Reading mutations in a minibinder for a single-stranded DNA-binding protein

The target is an arthropod single-stranded DNA-binding protein. Its binding site lies mostly on beta strands, where nonpolar side chains sit among charged and polar ones, and includes the strand that ends the chain.

Target sequence: MRIEKTINDVTLLGRVGADPQKRGSTEHPVVVFSLATHTNYKYETGEYMQRTDWHKICVFKPNLRDTVYDYLKKGQRVMVNGRLSYSEYKDEGGNTHPSTAIIADDVIFFQ

Starting binder, 72 residues: SATKEKIARLFRKLFAQIARREGVTLDDPGLVKKGEELLMKHASPSNVIPEKELNEFISEATKVIREYKRSQ

Structure prediction before any mutation:
């Protein structure tokens, strides 16, 4: 049986929304931050509108995670390469919500 | 270096995105070569890059693509 090849590859260039946060456990640490990207589009009426999308970025790789946590700040411009990940979380009221994140493989810092 | 190759790969994706927004398909070898020369000019062995360098790359990439578009 052949193992099927697939591609899951995302690249974003944008600005950091807030200082990164440590999450997870001591055994399974992760650093998370939000990244804003902007899209301009034109309605059929001829009007232009800008849309801002907020992306959740998760960093698990140890050296990259530590670098991001120690040095990345709100407002800094970064390029992220990674992959899409789909999961769910429960809020404080027990409600389940879908969650989409980018698992970062590389981060380039623009200063 | 491996870091420079990663940065060049990311800049190549940015060049392709700029071309897409301009309605230009990257199927012309001359255009692709110009894009590769430009991204290698700006690629760095460091994953910390001056924002001015990024802005210059974007500006130059847009110019290259628009000049190509006009020649078609």

All structures and binding effects described here are computed predictions, and none has been measured.

In the starting model, the binder's first helix lays I7, L10, F11 and L14 across target L13, M79, I108 and F110, while binder K6 and K13 form salt bridges with target D106 and D9. Binder residues 47 to 49 run alongside the target's last strand, and E51, L54 and N55 of the binder's third helix meet target R77.

Each mutant is made from the best binder so far, called the template, and compared with it. Mutated positions always belong to the binder.

Is E to Q at position 51, with L to Q at position 54, beneficial, detrimental or neutral?

Result: Strongly detrimental to predicted binding. In the template, E51 forms salt bridges with target R15 and R77, and L54 rests against target L13, R77 and F110. Glutamine removes the charge at one position and adds polarity at the other. Either could matter, but the mutant cannot be placed reliably on the target, so its contacts are unknown.

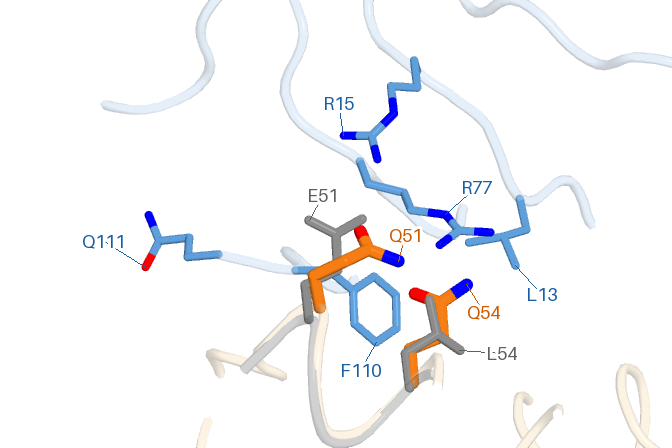
E to Q at 51 and L to Q at 54, laid onto the template's pose near target L13, R15, R77 and F110, with old side chains gray, new ones orange and target residues blue. Here and below, any dashes link polar atoms that lie close in one sampled model; the text counts only contacts that most of the models share.

K to R at position 6 and L to I at position 10: keep or toss?

Result: Toss; predicted binding worsens. R6 keeps the salt bridge to target D106 and adds a hydrogen bond to the backbone of target V107, but I10 loses target N81. Binder F11 also leaves target F110, and binder N47 and V48 lose contacts with target F109. Either mutation may shift how the binder sits.

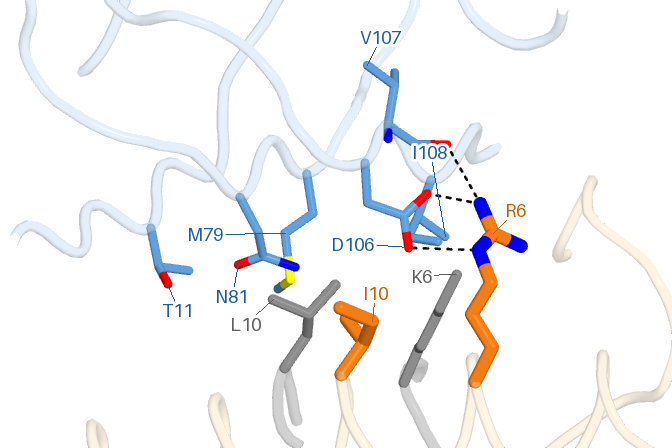
K to R at 6 and L to I at 10, with target M79, N81, D106, V107 and I108.

Does the mutant with E to A at position 51 and L to Y at position 54 outperform the template?

Result: No, it is predicted to underperform. Y54 retains leucine's partners, but A51 gives up the salt bridges and only grazes target Q111. Binder L10 trades target N81 and I108 for F110, which binder F11 loses. The missing charge is a plausible cause, though tyrosine's bulk may contribute.

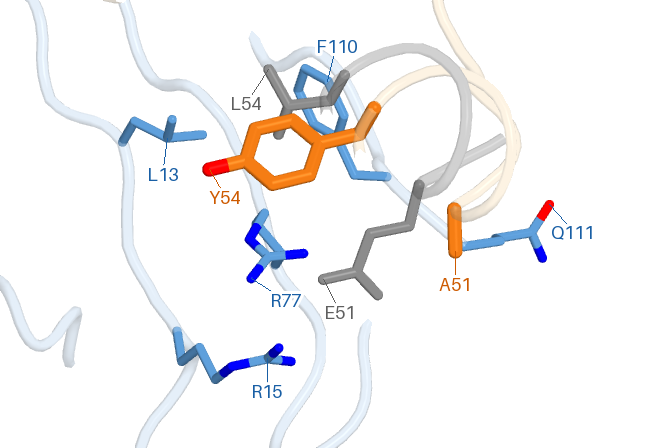
E to A at 51 and L to Y at 54, with target L13, R15, R77, F110 and Q111.

Is there any binding benefit from L to S at position 54?

Result: None. It is a large predicted liability, and the model finds no dependable bound arrangement. Small, polar serine probably cannot fill the space leucine occupies against target L13, R77 and F110.

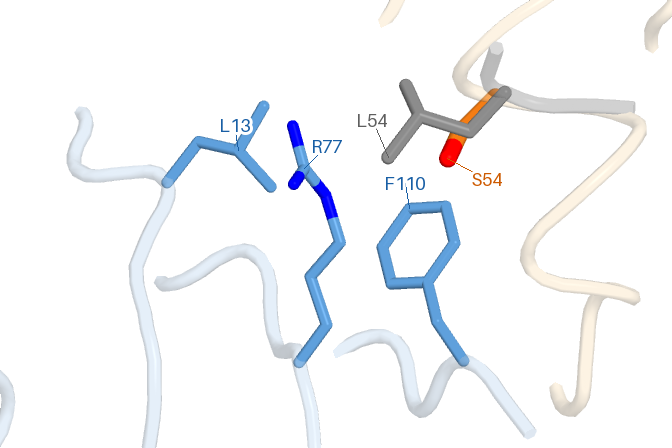
L to S at 54, with target L13, R77 and F110.

Suppose you need a binder at least as good as the template. Does L to K at position 10, with N to G at position 55, clear that bar?

Result: No, its predicted binding falls short. K10 gains a hydrogen bond to target N81 and a salt bridge to target D106, but leaves target M79. G55 loses the hydrogen bond to target R77, and glycine may also loosen the helix. The new polar contacts apparently do not repay these costs.

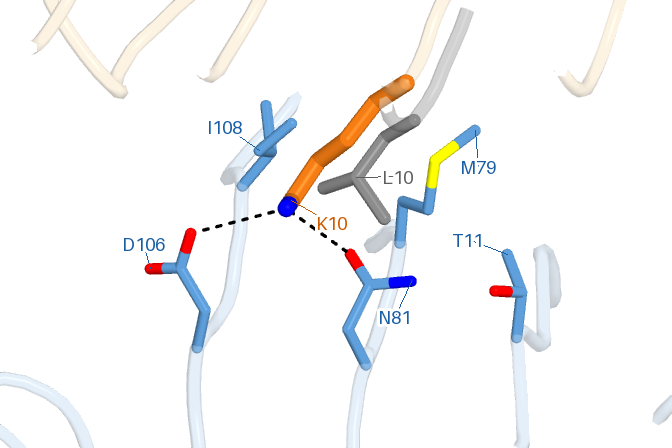
L to K at 10, with target M79, N81, D106 and I108.

Which way does R to F at position 12 shift affinity?

Result: Upward; predicted affinity rises, and this mutant becomes the template. Neither side chain makes lasting contact with the target. Binder N47 gains a hydrogen bond to the backbone of target V107, so the effect may be indirect.

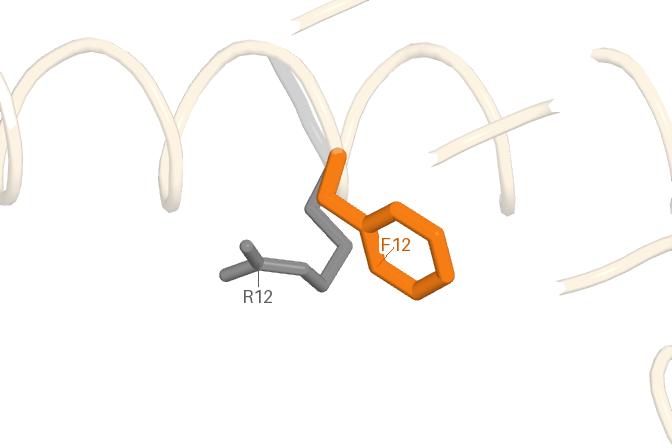
R to F at 12, with no target residue close enough to draw.

Which label fits N to L at position 47 with P to A at position 50: beneficial, detrimental or neutral?

Result: Neutral in the prediction, so the template stays. L47 loses the hydrogen bond to target V107 but keeps its backbone pairing with target F109, which suggests the side-chain bond is dispensable. A50, like proline, only brushes target F110 and Q111.

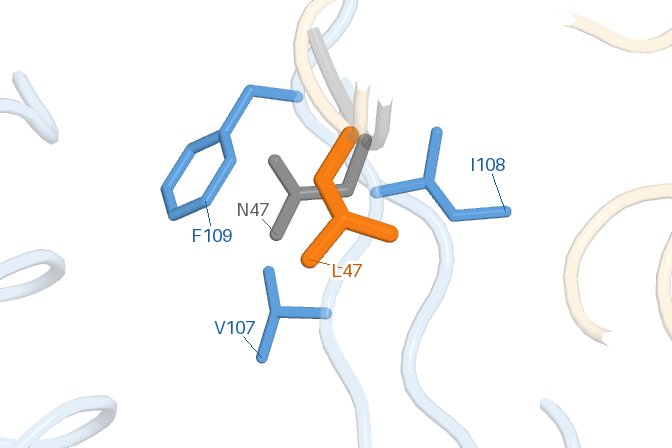
N to L at 47, with target V107, I108 and F109.

Would you keep or toss F to E at position 11?

Result: Toss; modelled binding worsens. Phenylalanine lies against target F110, whereas glutamate finds no steady partner, probably because a charge suits that aromatic surface poorly. Binder L10 also loses target N81, and binder N47 its bond to target V107.

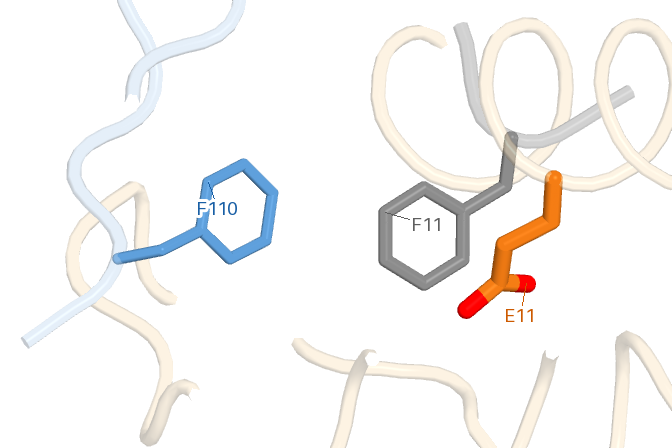
F to E at 11, with target F110.

Does L to I at position 14, with P to S at position 50, beat the template?

Result: No, it is predicted to bind far worse. I14 keeps target M79 but loses target L13, while position 50 remains at the fringe. Isoleucine branches closer to the backbone and may fit less well, although serine's part cannot be separated out.

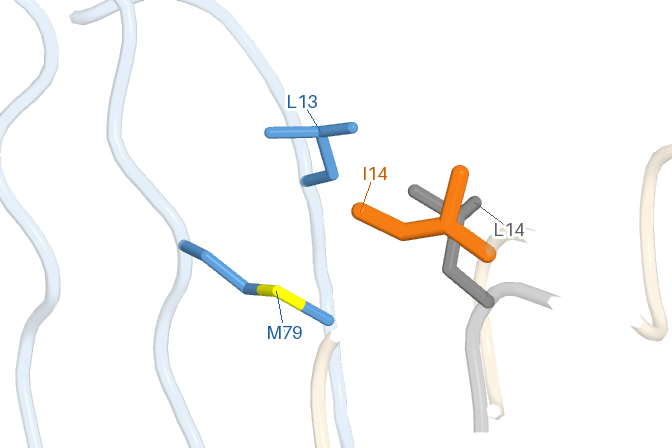
L to I at 14, with target L13 and M79.

Does binding gain anything from I to L at position 7 and V to L at position 48?

Result: No, the pair is a predicted liability. Both leucines keep the old partners, and L7 also reaches target F110. However, binder F11 loses F110, binder L10 loses target N81, and binder N47 loses its bond to target V107. Even conservative changes of shape seem able to displace neighbours.

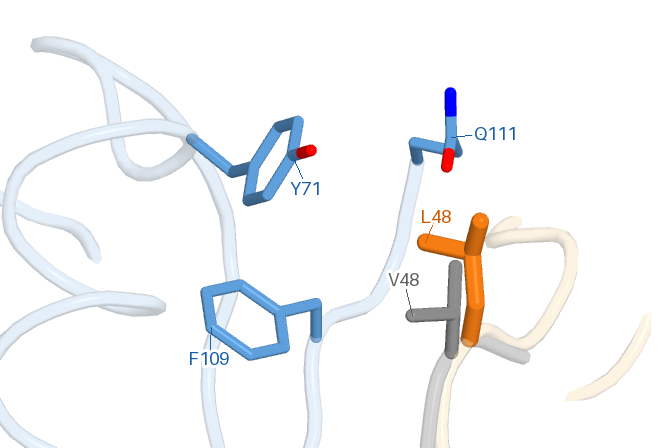
V to L at 48, with target Y71, F109 and Q111.

Is the mutant with I to Y at position 49 and E to W at position 51 at least as good as the template?

Result: No, it falls far short in predicted binding. Their backbone hydrogen bonds survive, but Y49 loses target I108, and W51 cannot form the salt bridges to target R15 and R77. Binder F11, L14 and N47 lose contacts too, suggesting that the large rings disturb the wider fit.

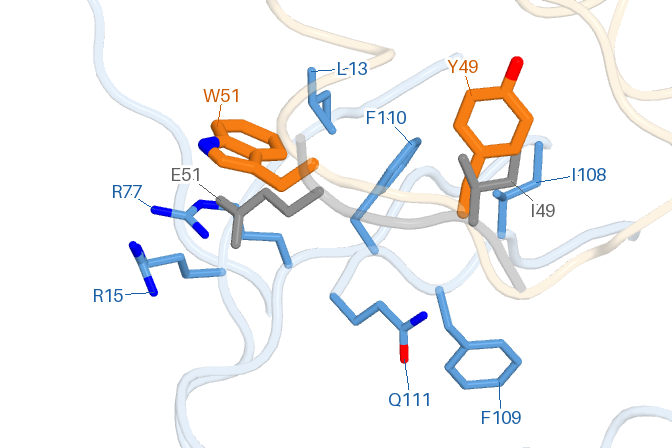
I to Y at 49 and E to W at 51, with target R15, R77, I108 and F110.

In which direction does G to N at position 30 move affinity?

Result: Downward; predicted affinity drops sharply, and no trustworthy bound position emerges. G30 sits in the second helix without steady target contact, so contacts do not explain this. The binder's own fold may need glycine there.

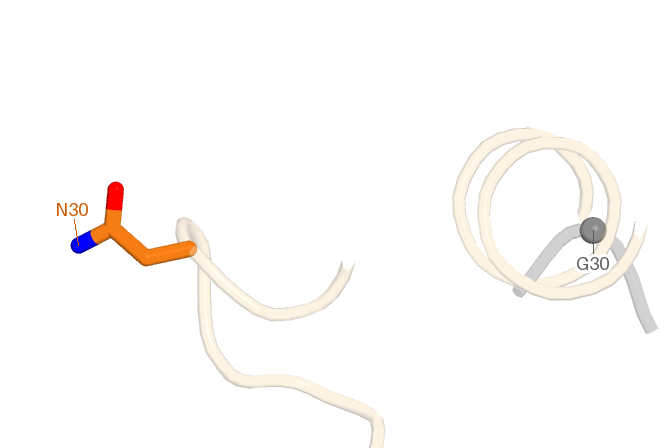
G to N at 30, laid onto the template's pose, with no target residue close enough to draw.

Would you call D to N at position 27, with L to A at position 39, beneficial, detrimental or neutral?

Result: Beneficial to predicted binding, and both mutations join F12 in the template. Position 27 is in a loop and 39 in the second helix. Neither engages the target steadily before or after, leaving the gain unexplained.

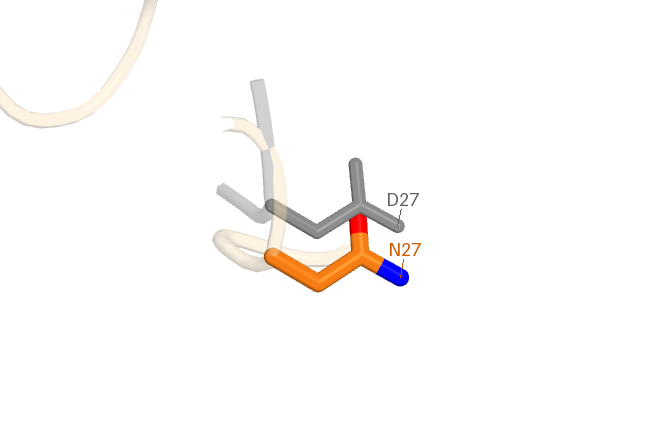
D to N at 27, with no target residue close enough to draw.

V to A at position 48 and L to F at position 54: keep or toss?

Result: Toss; computed binding worsens greatly. A48 only skims target F109 and Q111, where valine fits closely. F54 keeps leucine's partners, but binder N55 loses its hydrogen bond to target R77, and target M79 passes from binder L14 to L10. Too little bulk at 48, too much at 54, or both may be responsible.

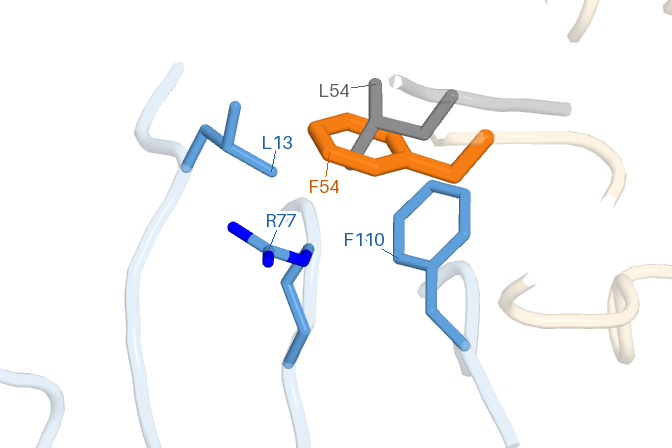
L to F at 54, with target L13, R77 and F110.

Does R to D at position 21, with E to K at position 56, outperform the template?

Result: Yes, it is predicted to bind better, and both mutations are carried forward. These positions, in the first and third helices, have no steady target contact in either form. The charge reversals might act on the fold or through longer-range electrostatics.

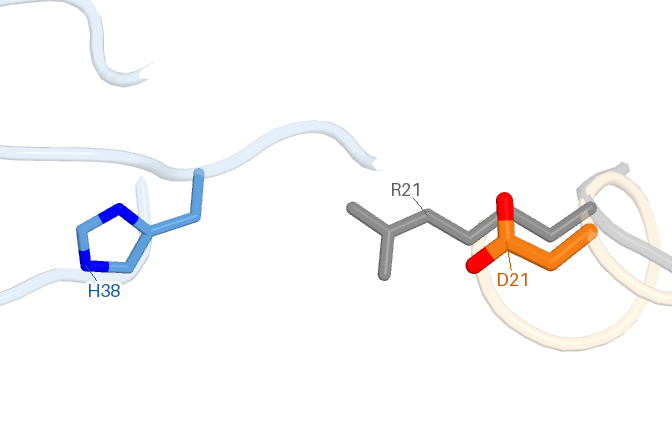
R to D at 21, with target H38.

Is there any benefit from K to T at position 13 with I to W at position 49?

Result: None. The pair is a predicted liability. Binder T13 still touches target T11 but loses the hydrogen bond to it and the salt bridge to target D9. W49 keeps isoleucine's contacts, though neighbouring V48 loses target F109. Lost charge and added bulk are both plausible causes.

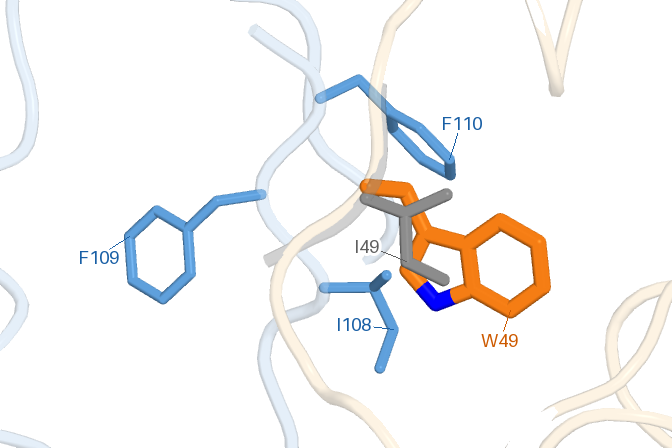
I to W at 49, with target I108, F109 and F110.

The best design carries R to F at position 12, R to D at 21, D to N at 27, L to A at 39 and E to K at 56. Its predicted binding is far better than the starting binder's, and its interface is modelled with confidence.

Final sequence: SATKEKIARLFFKLFAQIARDEGVTLNDPGLVKKGEELAMKHASPSNVIPEKELNKFISEATKVIREYKRSQ

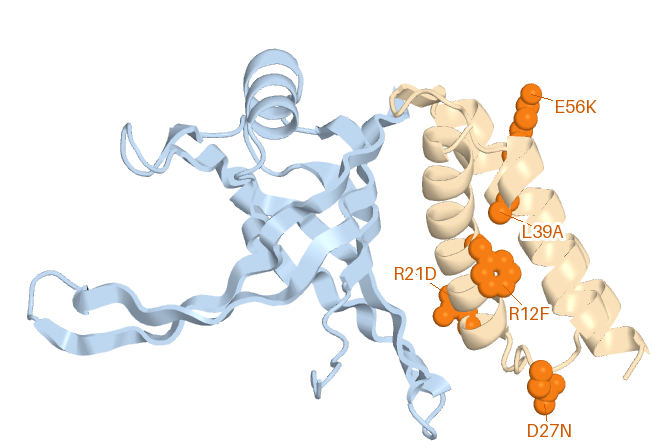
The whole final complex, with the target pale blue, the binder pale orange and side chains that differ from the start as orange spheres.

For this target, the predictions favor a binder that covers target L13, M79, I108 and F110 with well-fitted nonpolar side chains. Single mutations support leucine at binder position 54 and phenylalanine at 11. Paired mutations suggest, less directly, keeping binder I7, L10, L14, V48 and I49. Around this core, the favored design pairs its backbone with target F109 and Q111, offers acidic E51 to target R15 and R77 and polar N55 to R77, and sets basic K6 and K13 against target D106 and D9.

The predictions argue against polar or charged residues in the nonpolar patch and against asparagine in place of binder G30. Mutants with aromatic rings at 49, 51 or 54 also fare worse, though each carries a second mutation. All the retained mutations lie at positions without steady target contact, so the predictions favor preserving the contact residues while varying the scaffold around them with care.